Student: An arginine on a helix of this nucleotidyltransferase faces acidic side chains on a 93-residue minibinder. These are the sequences.

Target: MLRDIESLIDIERASARILRFSRDIEQTELVTNDEKLAAILYQITIIGEATKRLSMEFRQQHPEIPWRSLAGMRDIIVHEYDQVDLDIVWDVIKYEIPQLLRQIEPLLMDSNPNESH

Starting binder: ETIEDVLALLQAALDIVVKRSPYALYVKVQRDGEDTYTFIVRAKSPKSGRSHTATETVTVPVDDEDDDDDLDRLFFLLWIATMAMIRRLKALN

Modelled complex:
């Protein structure tokens, strides 16, 4: 229970950082801005690792979230570091991360009453 | 765990997307060859009633079926491709 909440917090924080880093950019900036790309890729690995720490019980309670895909997201970076497909990274930034945030933020509000103030 | 197990899990996850969508969606992923997968997606708009269908084939090599990281990578790449197809068909409506 508490370990799953900590992992969700890590996922939420990394997702929010990706959105902040990618605010107002065009897809071509991923090609030309190595520092921003590296920062985004690092946050993607944090999301994948945090997802792997979630209990199977917790993941089964939320089947609408594609946990296996989030776990696999890290592996494209590890497997193809110098050949990362930036179209895929762009799709993650623009579509997967915002949807993930919409799906997990309610879970954190319900699971962490201390955030009410 | 086999590639066919991964495809069954992927299909189950996509079925949840279909069930929760306001669009009338049909989504199927099938293996056509050793590294080849076909996606069939149909989307019907709830507002206009217009319907679009697309079929696309991708190749995703799996170096080691016994490696969970390779299977996780396969799942992710097929998921991303399928979600992109769904988005494109919704945009046509």
């Amino acid at each position: 229970m508490l370990r799953d909440i900590e992992s969700l917090i890590d996922i939420e924080r990394a997702s929010a950082r990706i959105l902040r880093f990618s605010r107002d950019i065009e897809q071509t900036e991923l090609v030309t801005n190595d520092e921003k790309l590296a920062a985004i890729l690092y946050q993607i690995t944090i999301i994948g690792e945090a997802t792997k720490r979630l209990s199977m019980e917790f993941r089964q309670q939320h089947p609408e979230i594609p946990w296996r895909s989030l776990a696999g997201m890290r592996d494209i970076i590890v497997h193809e570091y110098d050949q990362v497909d930036l179209d895929i990274v762009w799709d993650v930034i623009k579509y997967e991360i915002p949807q993930l945030l919409r799906q997990i933020e309610p879970l954190l509000m319900d699971s962490n009453p201390n955030e009410s103030h | 765990e086999t590639i066919e197990d991964v495809l069954a899990l992927l299909q189950a996850a996509l079925d949840i997307v279909v069930k929760r969508s306001p669009y009338a969606l049909y989504v199927k992923v099938q293996r056509d060859g050793e590294d080849t997968y076909t996606f069939i997606v149909r989307a019907k708009s709830p507002k206009s009633g217009r319907s679009h269908t697309a079929t696309e084939t991708v190749t995703v090599p799996v170096d080691d079926e016994d490696d969970d990281d390779d299977l996780d990578r396969l799942f992710f790449l097929l998921w991303i491709a399928t979600m992109a197809m769904i988005r494109r068909l919704k945009a046509l409506n």

How do they meet?

Tutor: That arginine, target R68, forms salt bridges with binder E1 and D72. The binder's second helix supplies most of the interface, while its first helix reaches target P63 and E64. All the structures and binding outcomes here are computed predictions, with no measurement behind them.

Student: Binder V6, in the first helix, grazes target R68. What does V6K do?

Tutor: It is predicted to weaken binding, so the starting design stays. The mutant has no reliable docked position, though a lysine might plausibly repel the arginine.

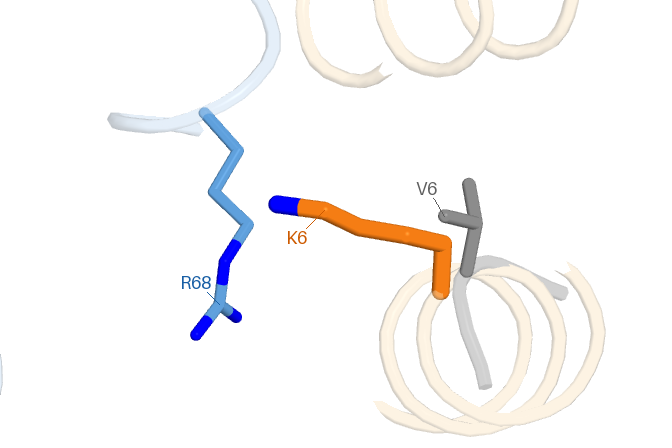
V6K beside target R68, with the old side chain gray, the new one orange and the target blue. These views use one predicted model apiece and draw its polar contacts as dashes; some don't hold up in repeat predictions, and the text doesn't count them.

Student: And Y23W with D68E? Neither binder Y23, in a loop, nor D68, in the second helix, has a steady partner.

Tutor: Predicted affinity increases, making this the best design so far. Binder W23 still has no lasting contact and E68 only brushes target R68, so the contacts do not explain the gain.

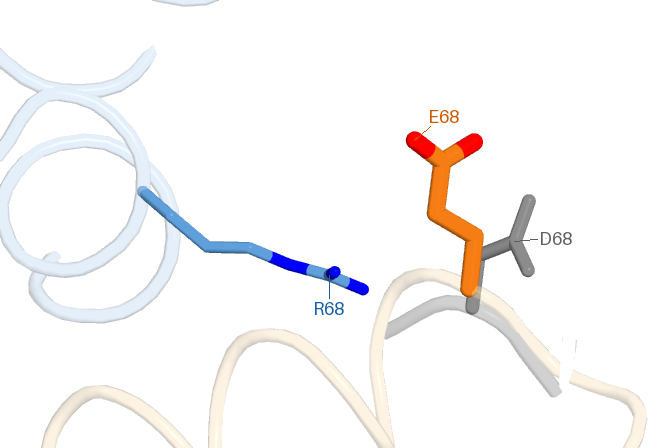
Binder mutation D68E with target R68.

Student: In the first helix, L9 skims target R68 and R20 rests against target E64. How does L9E with R20K fare?

Tutor: The pair is predicted to boost binding greatly, and both are kept. E9 forms a salt bridge with R68, while K20 hardly reaches E64. The new charge pair is the likeliest reason, although neither mutation is tested alone.

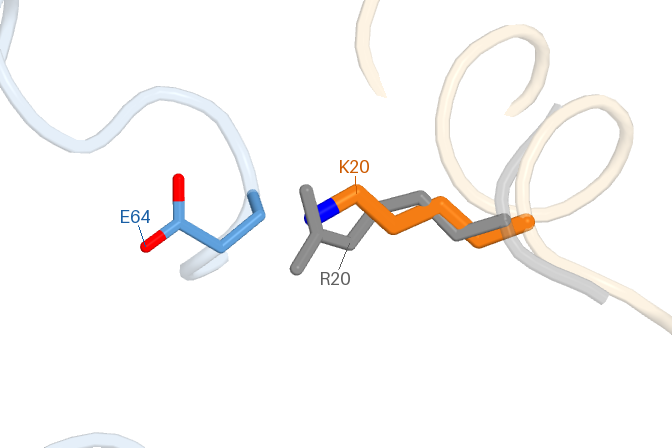
Binder mutation R20K with target E64.

Student: What about L71D with R87N, in the second helix? L71 grazes target R68, and R87 pairs with target D91 while lying against Y95.

Tutor: Predicted affinity decreases sharply, and both are dropped. Binder D71 remains marginal, and N87 keeps Y95 but loses the salt bridge. Binder D69 also parts from target K52. Those lost charge pairs may outweigh the new packing that binder I80 finds.

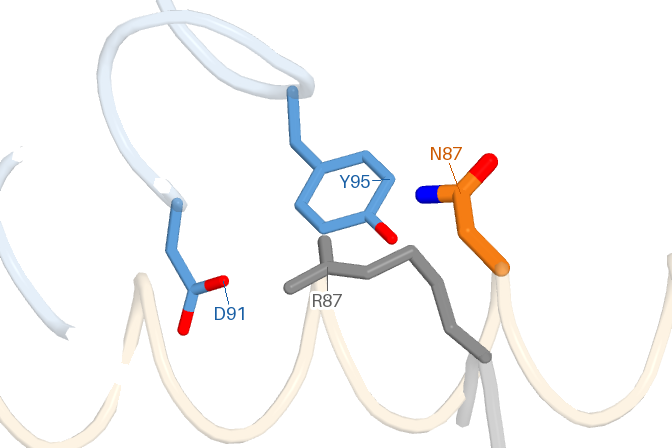
Binder mutation R87N with target D91 and Y95.

Student: Suppose R87Y replaces that arginine, together with D72L. Binder D72 bridges to target R68 and touches A71, near the like-charged D75.

Tutor: That is predicted to be strongly deleterious. No dependable complex emerges, so the new contacts are unknown, but neither replacement has the charge to preserve its predecessor's salt bridge.

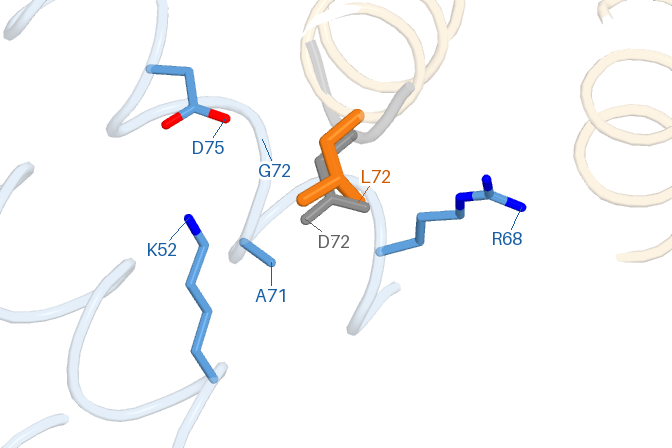
Binder mutation D72L with target K52, R68, A71, G72 and D75.

Student: And D72P at the same position, with L77A? Binder L77 leans on target I76.

Tutor: This mutant is predicted to diminish binding greatly. P72 keeps target A71 but loses R68, A77 falls short of I76, and binder R73 loses its bridge to target E80. Proline may also strain the helix, so several causes are possible.

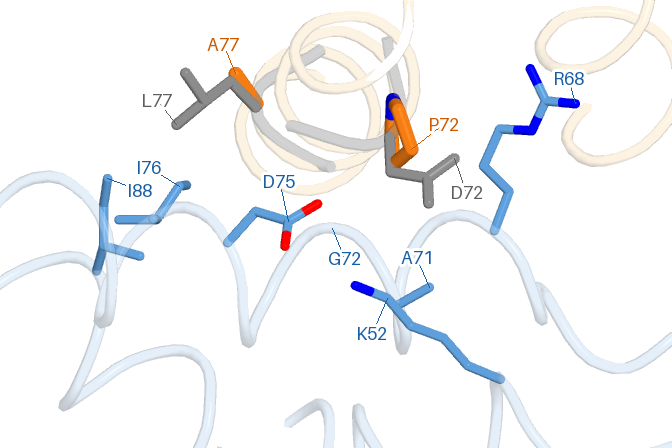
Binder mutations D72P and L77A with target K52, R68, A71, G72, D75, I76 and I88.

Student: Binder E68 brushes target R68, while binder D69 pairs with target K52 and sits against D75. What happens with E68F and D69L?

Tutor: They are predicted to weaken binding. Neither hydrophobic side chain finds a steady partner, which suggests a salt bridge is surrendered for nothing in return.

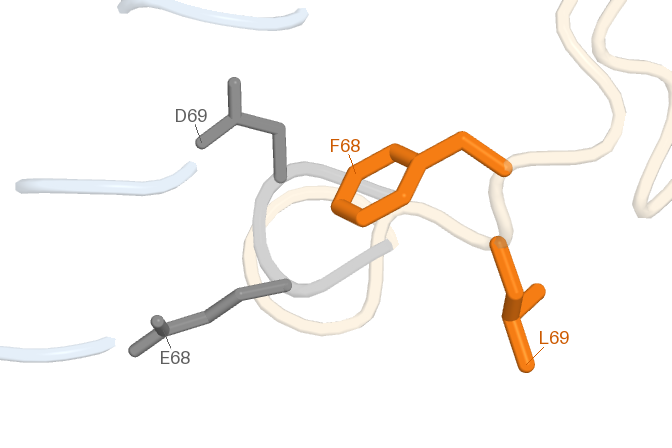
Binder mutations E68F and D69L, with the old binder laid onto the new pose and no target residue near enough to draw.

Student: Binder W79 covers target P66 and S69 and hydrogen bonds to E96. What if W79R accompanies R87N, at the arginine facing target D91 and Y95?

Tutor: There is a large decrease in predicted affinity. R79 keeps P66 and bridges to E96 but leaves S69, while N87 loses D91 and scarcely meets Y95. The new salt bridge apparently cannot repay the combined losses.

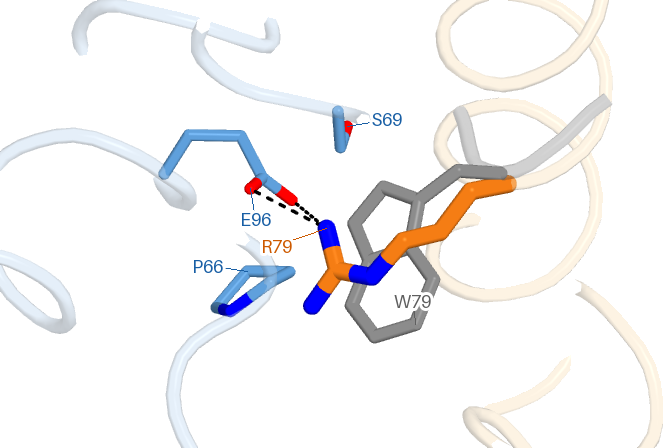
Binder mutation W79R with target P66, S69 and E96.

Student: How about W79Q there, with F75H? Binder F75 lies against target R68 and S69.

Tutor: The combination is predicted to be highly deleterious. Binder H75 retains those neighbors, but Q79 only hydrogen bonds to S69, giving up P66 and E96. Losing the broad tryptophan ring seems the likelier cause, though the histidine may contribute.

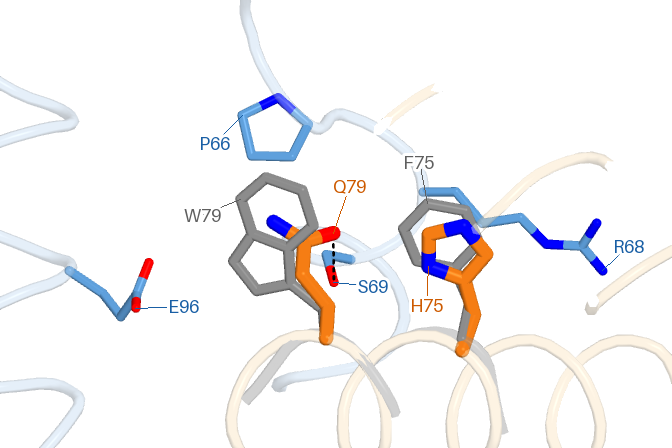
Binder mutations F75H and W79Q with target P66, R68, S69 and E96.

Student: Binder F76 nestles among target S69, G72, M73, I76, I88 and V92. What does F76S do?

Tutor: It is predicted to strengthen binding and joins the best design so far. S76 hydrogen bonds to the side chain and backbone of target S69 and still touches G72 and I76. Binder D63 gains a hydrogen bond to target H79, and binder D72 a bridge to target K52. Perhaps the small serine lets the helix settle into polar contacts worth more than the lost hydrophobic packing.

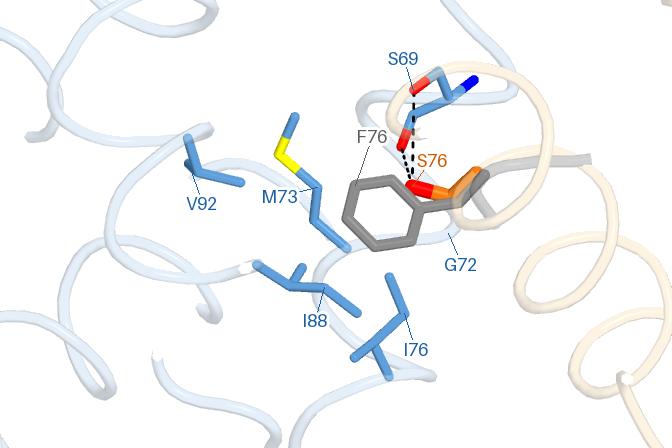
Binder mutation F76S with target S69, G72, M73, I76, I88 and V92.

Student: Back in the first helix, V6 grazes target R68 and I16 rests on target P63 and E64. What of V6D with I16H?

Tutor: Predicted affinity decreases. D6 gains a bridge to R68, while H16 keeps only P63. Another acid may add little around an arginine already so well supplied, and the lost packing may cost more.

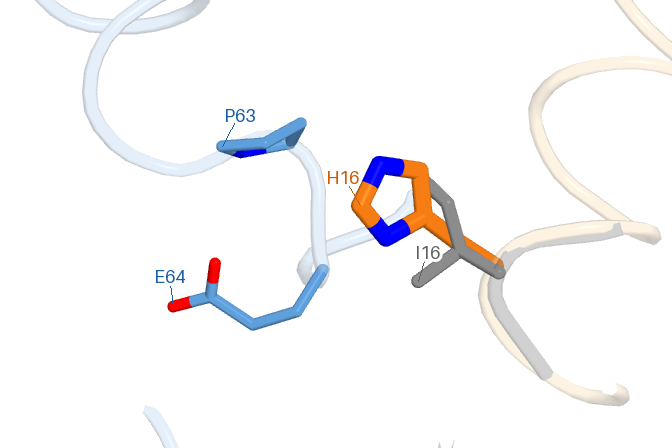
Binder mutation I16H with target P63 and E64.

Student: And E1M with D69H? Binder E1 pairs with target R68, and binder D69 now bridges to target K52 and R74.

Tutor: Together they are predicted to diminish binding. M1 lies against R68, and H69 hydrogen bonds to target K52 and D75. These contacts are probably poor substitutes for the salt bridges.

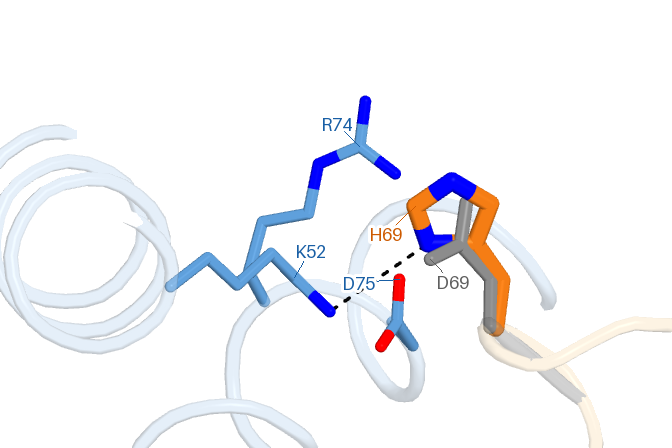
Binder mutation D69H with target K52, R74 and D75.

Student: Binder S76 hydrogen bonds to target S69, and R87 meets target D91 and Y95. How does S76F with R87Q compare?

Tutor: It is predicted to weaken binding markedly. F76 recovers its hydrophobic neighbors, but the polar contacts that came with serine disappear. Q87 holds Y95 without bridging to D91. Both mutations plausibly contribute.

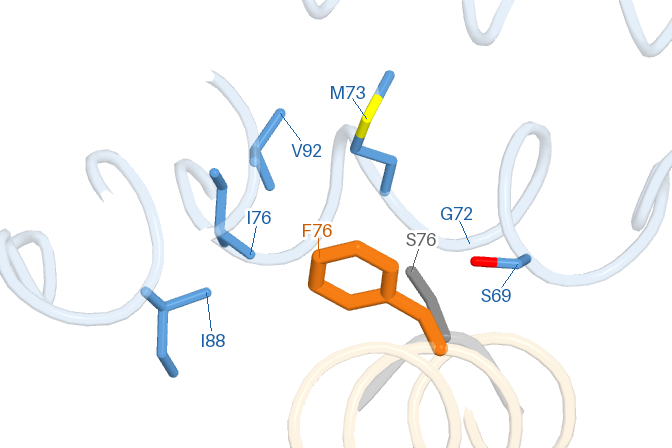
Binder mutation S76F with target S69, G72, M73, I76, I88 and V92.

Student: Binder I80 sits against target I88 and E96. What is the effect of I80K?

Tutor: Predicted affinity decreases steeply. K80 bridges to target D91 and touches I76 and I88, but binder D63 loses target H79 and binder D72 loses target K52. A long, charged side chain among those isoleucines may push the binder out of position.

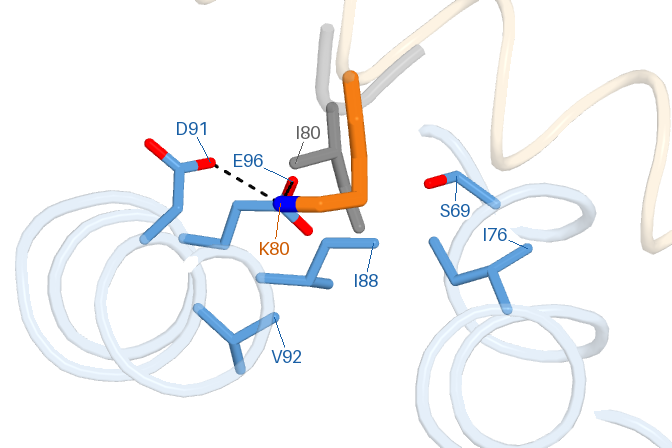
Binder mutation I80K with target S69, I76, I88, D91, V92 and E96.

Student: What about S76F with W79R? The serine bonds to target S69, and the tryptophan spans P66, S69 and E96.

Tutor: That pair is predicted to be deleterious. F76 regains its packing, and R79 touches P66 and bridges to E96. However, the serine's hydrogen bonds go, as do the bridges from binder D69 to target R74 and binder D72 to target K52, which probably tips the balance.

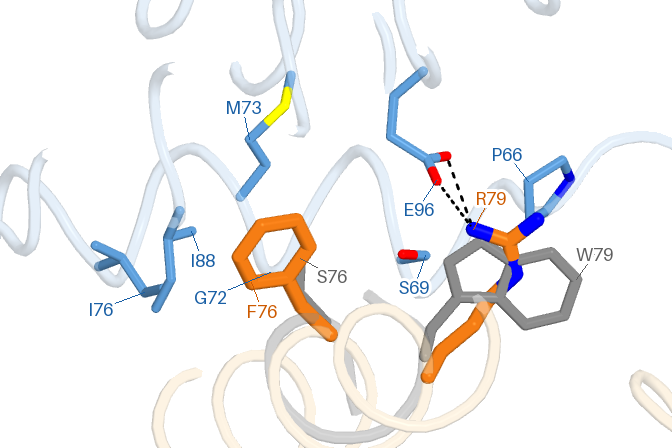
Binder mutations S76F and W79R with target P66, S69, G72, M73, I76, I88 and E96.

Student: Between them, binder D69 and D72 engage target K52, R68 and R74. What follows from D69K with D72Q?

Tutor: They are predicted to diminish binding severely. K69 just reaches target D75, and Q72 rests on A71. Any relief from repulsion by D75 seems small beside the lost salt bridges.

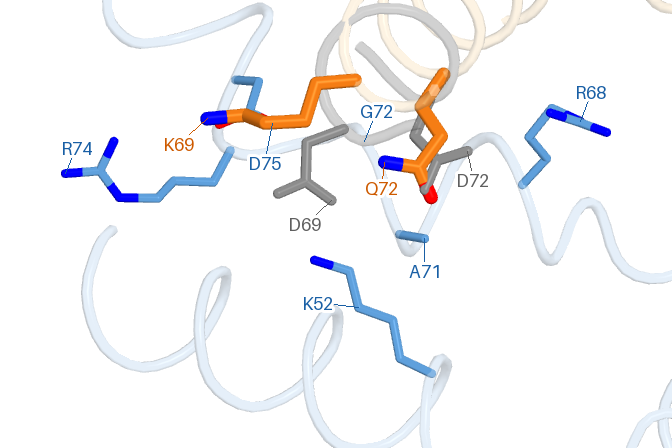
Binder mutations D69K and D72Q with target K52, R68, A71, G72, R74 and D75.

Student: And E1D with W79V? Binder E1 pairs with target R68, while W79 contacts target P66, S69 and E96.

Tutor: Predicted affinity decreases greatly. D1 preserves the bridge, but V79 keeps only S69, and binder I16 comes away from target P63 and E64. The missing tryptophan is the likelier cause, though it is not isolated.

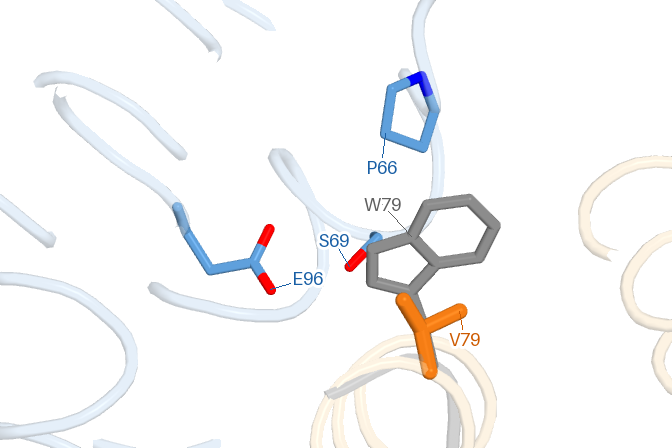
Binder mutation W79V with target P66, S69 and E96.

Student: Binder D63, in a loop, hydrogen bonds to target H79, and D72 bridges to target K52 and R68. What does D63E with D72V do?

Tutor: It is predicted to weaken binding drastically, leaving no trustworthy arrangement to inspect. Every mutant that replaces D72 fares much worse, which points to that acid, although each carries a second mutation.

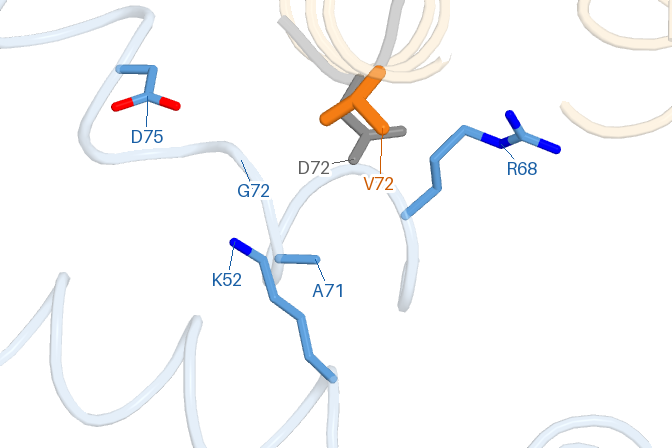
Binder mutation D72V with target K52, R68, A71, G72 and D75.

Student: Which design is best overall?

Tutor: The one carrying L9E, R20K, Y23W, D68E and F76S. Its predicted binding is far better than the starting design's, and its interface is modelled with confidence.

Final binder: ETIEDVLAELQAALDIVVKKSPWALYVKVQRDGEDTYTFIVRAKSPKSGRSHTATETVTVPVDDEDDEDDLDRLFSLLWIATMAMIRRLKALN

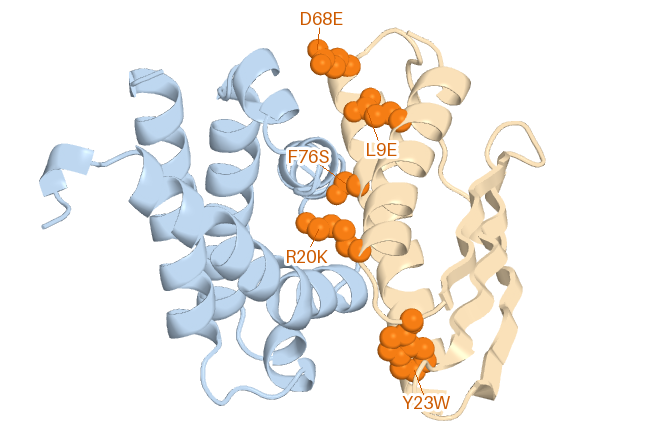
The final complex, with the target pale blue, the binder pale orange and side chains that differ from the start as orange spheres.

Student: So what does this target want from a binder?

Tutor: The predictions favor acids facing its basic patch of K52, R68 and R74: aspartates at binder positions 69 and 72, supported by glutamates at 1 and 9. At binder position 76 they prefer a small serine, bonded to target S69, over a bulky phenylalanine.

They also favor hydrophobic I80 beside target I88, the broad ring of W79 across target P66, S69 and E96, and a positive R87 against target D91 and Y95. Binder I16, F75 and L77 supply the surrounding packing. Only positions 6, 76 and 80 are changed alone, so the other preferences are inferred from paired mutations.

They disfavor lysine at binder position 6 or 80, removing the acids at 69 and 72, and replacing W79 or R87. A new salt bridge is no guarantee of higher predicted affinity when it displaces contacts the binder already has.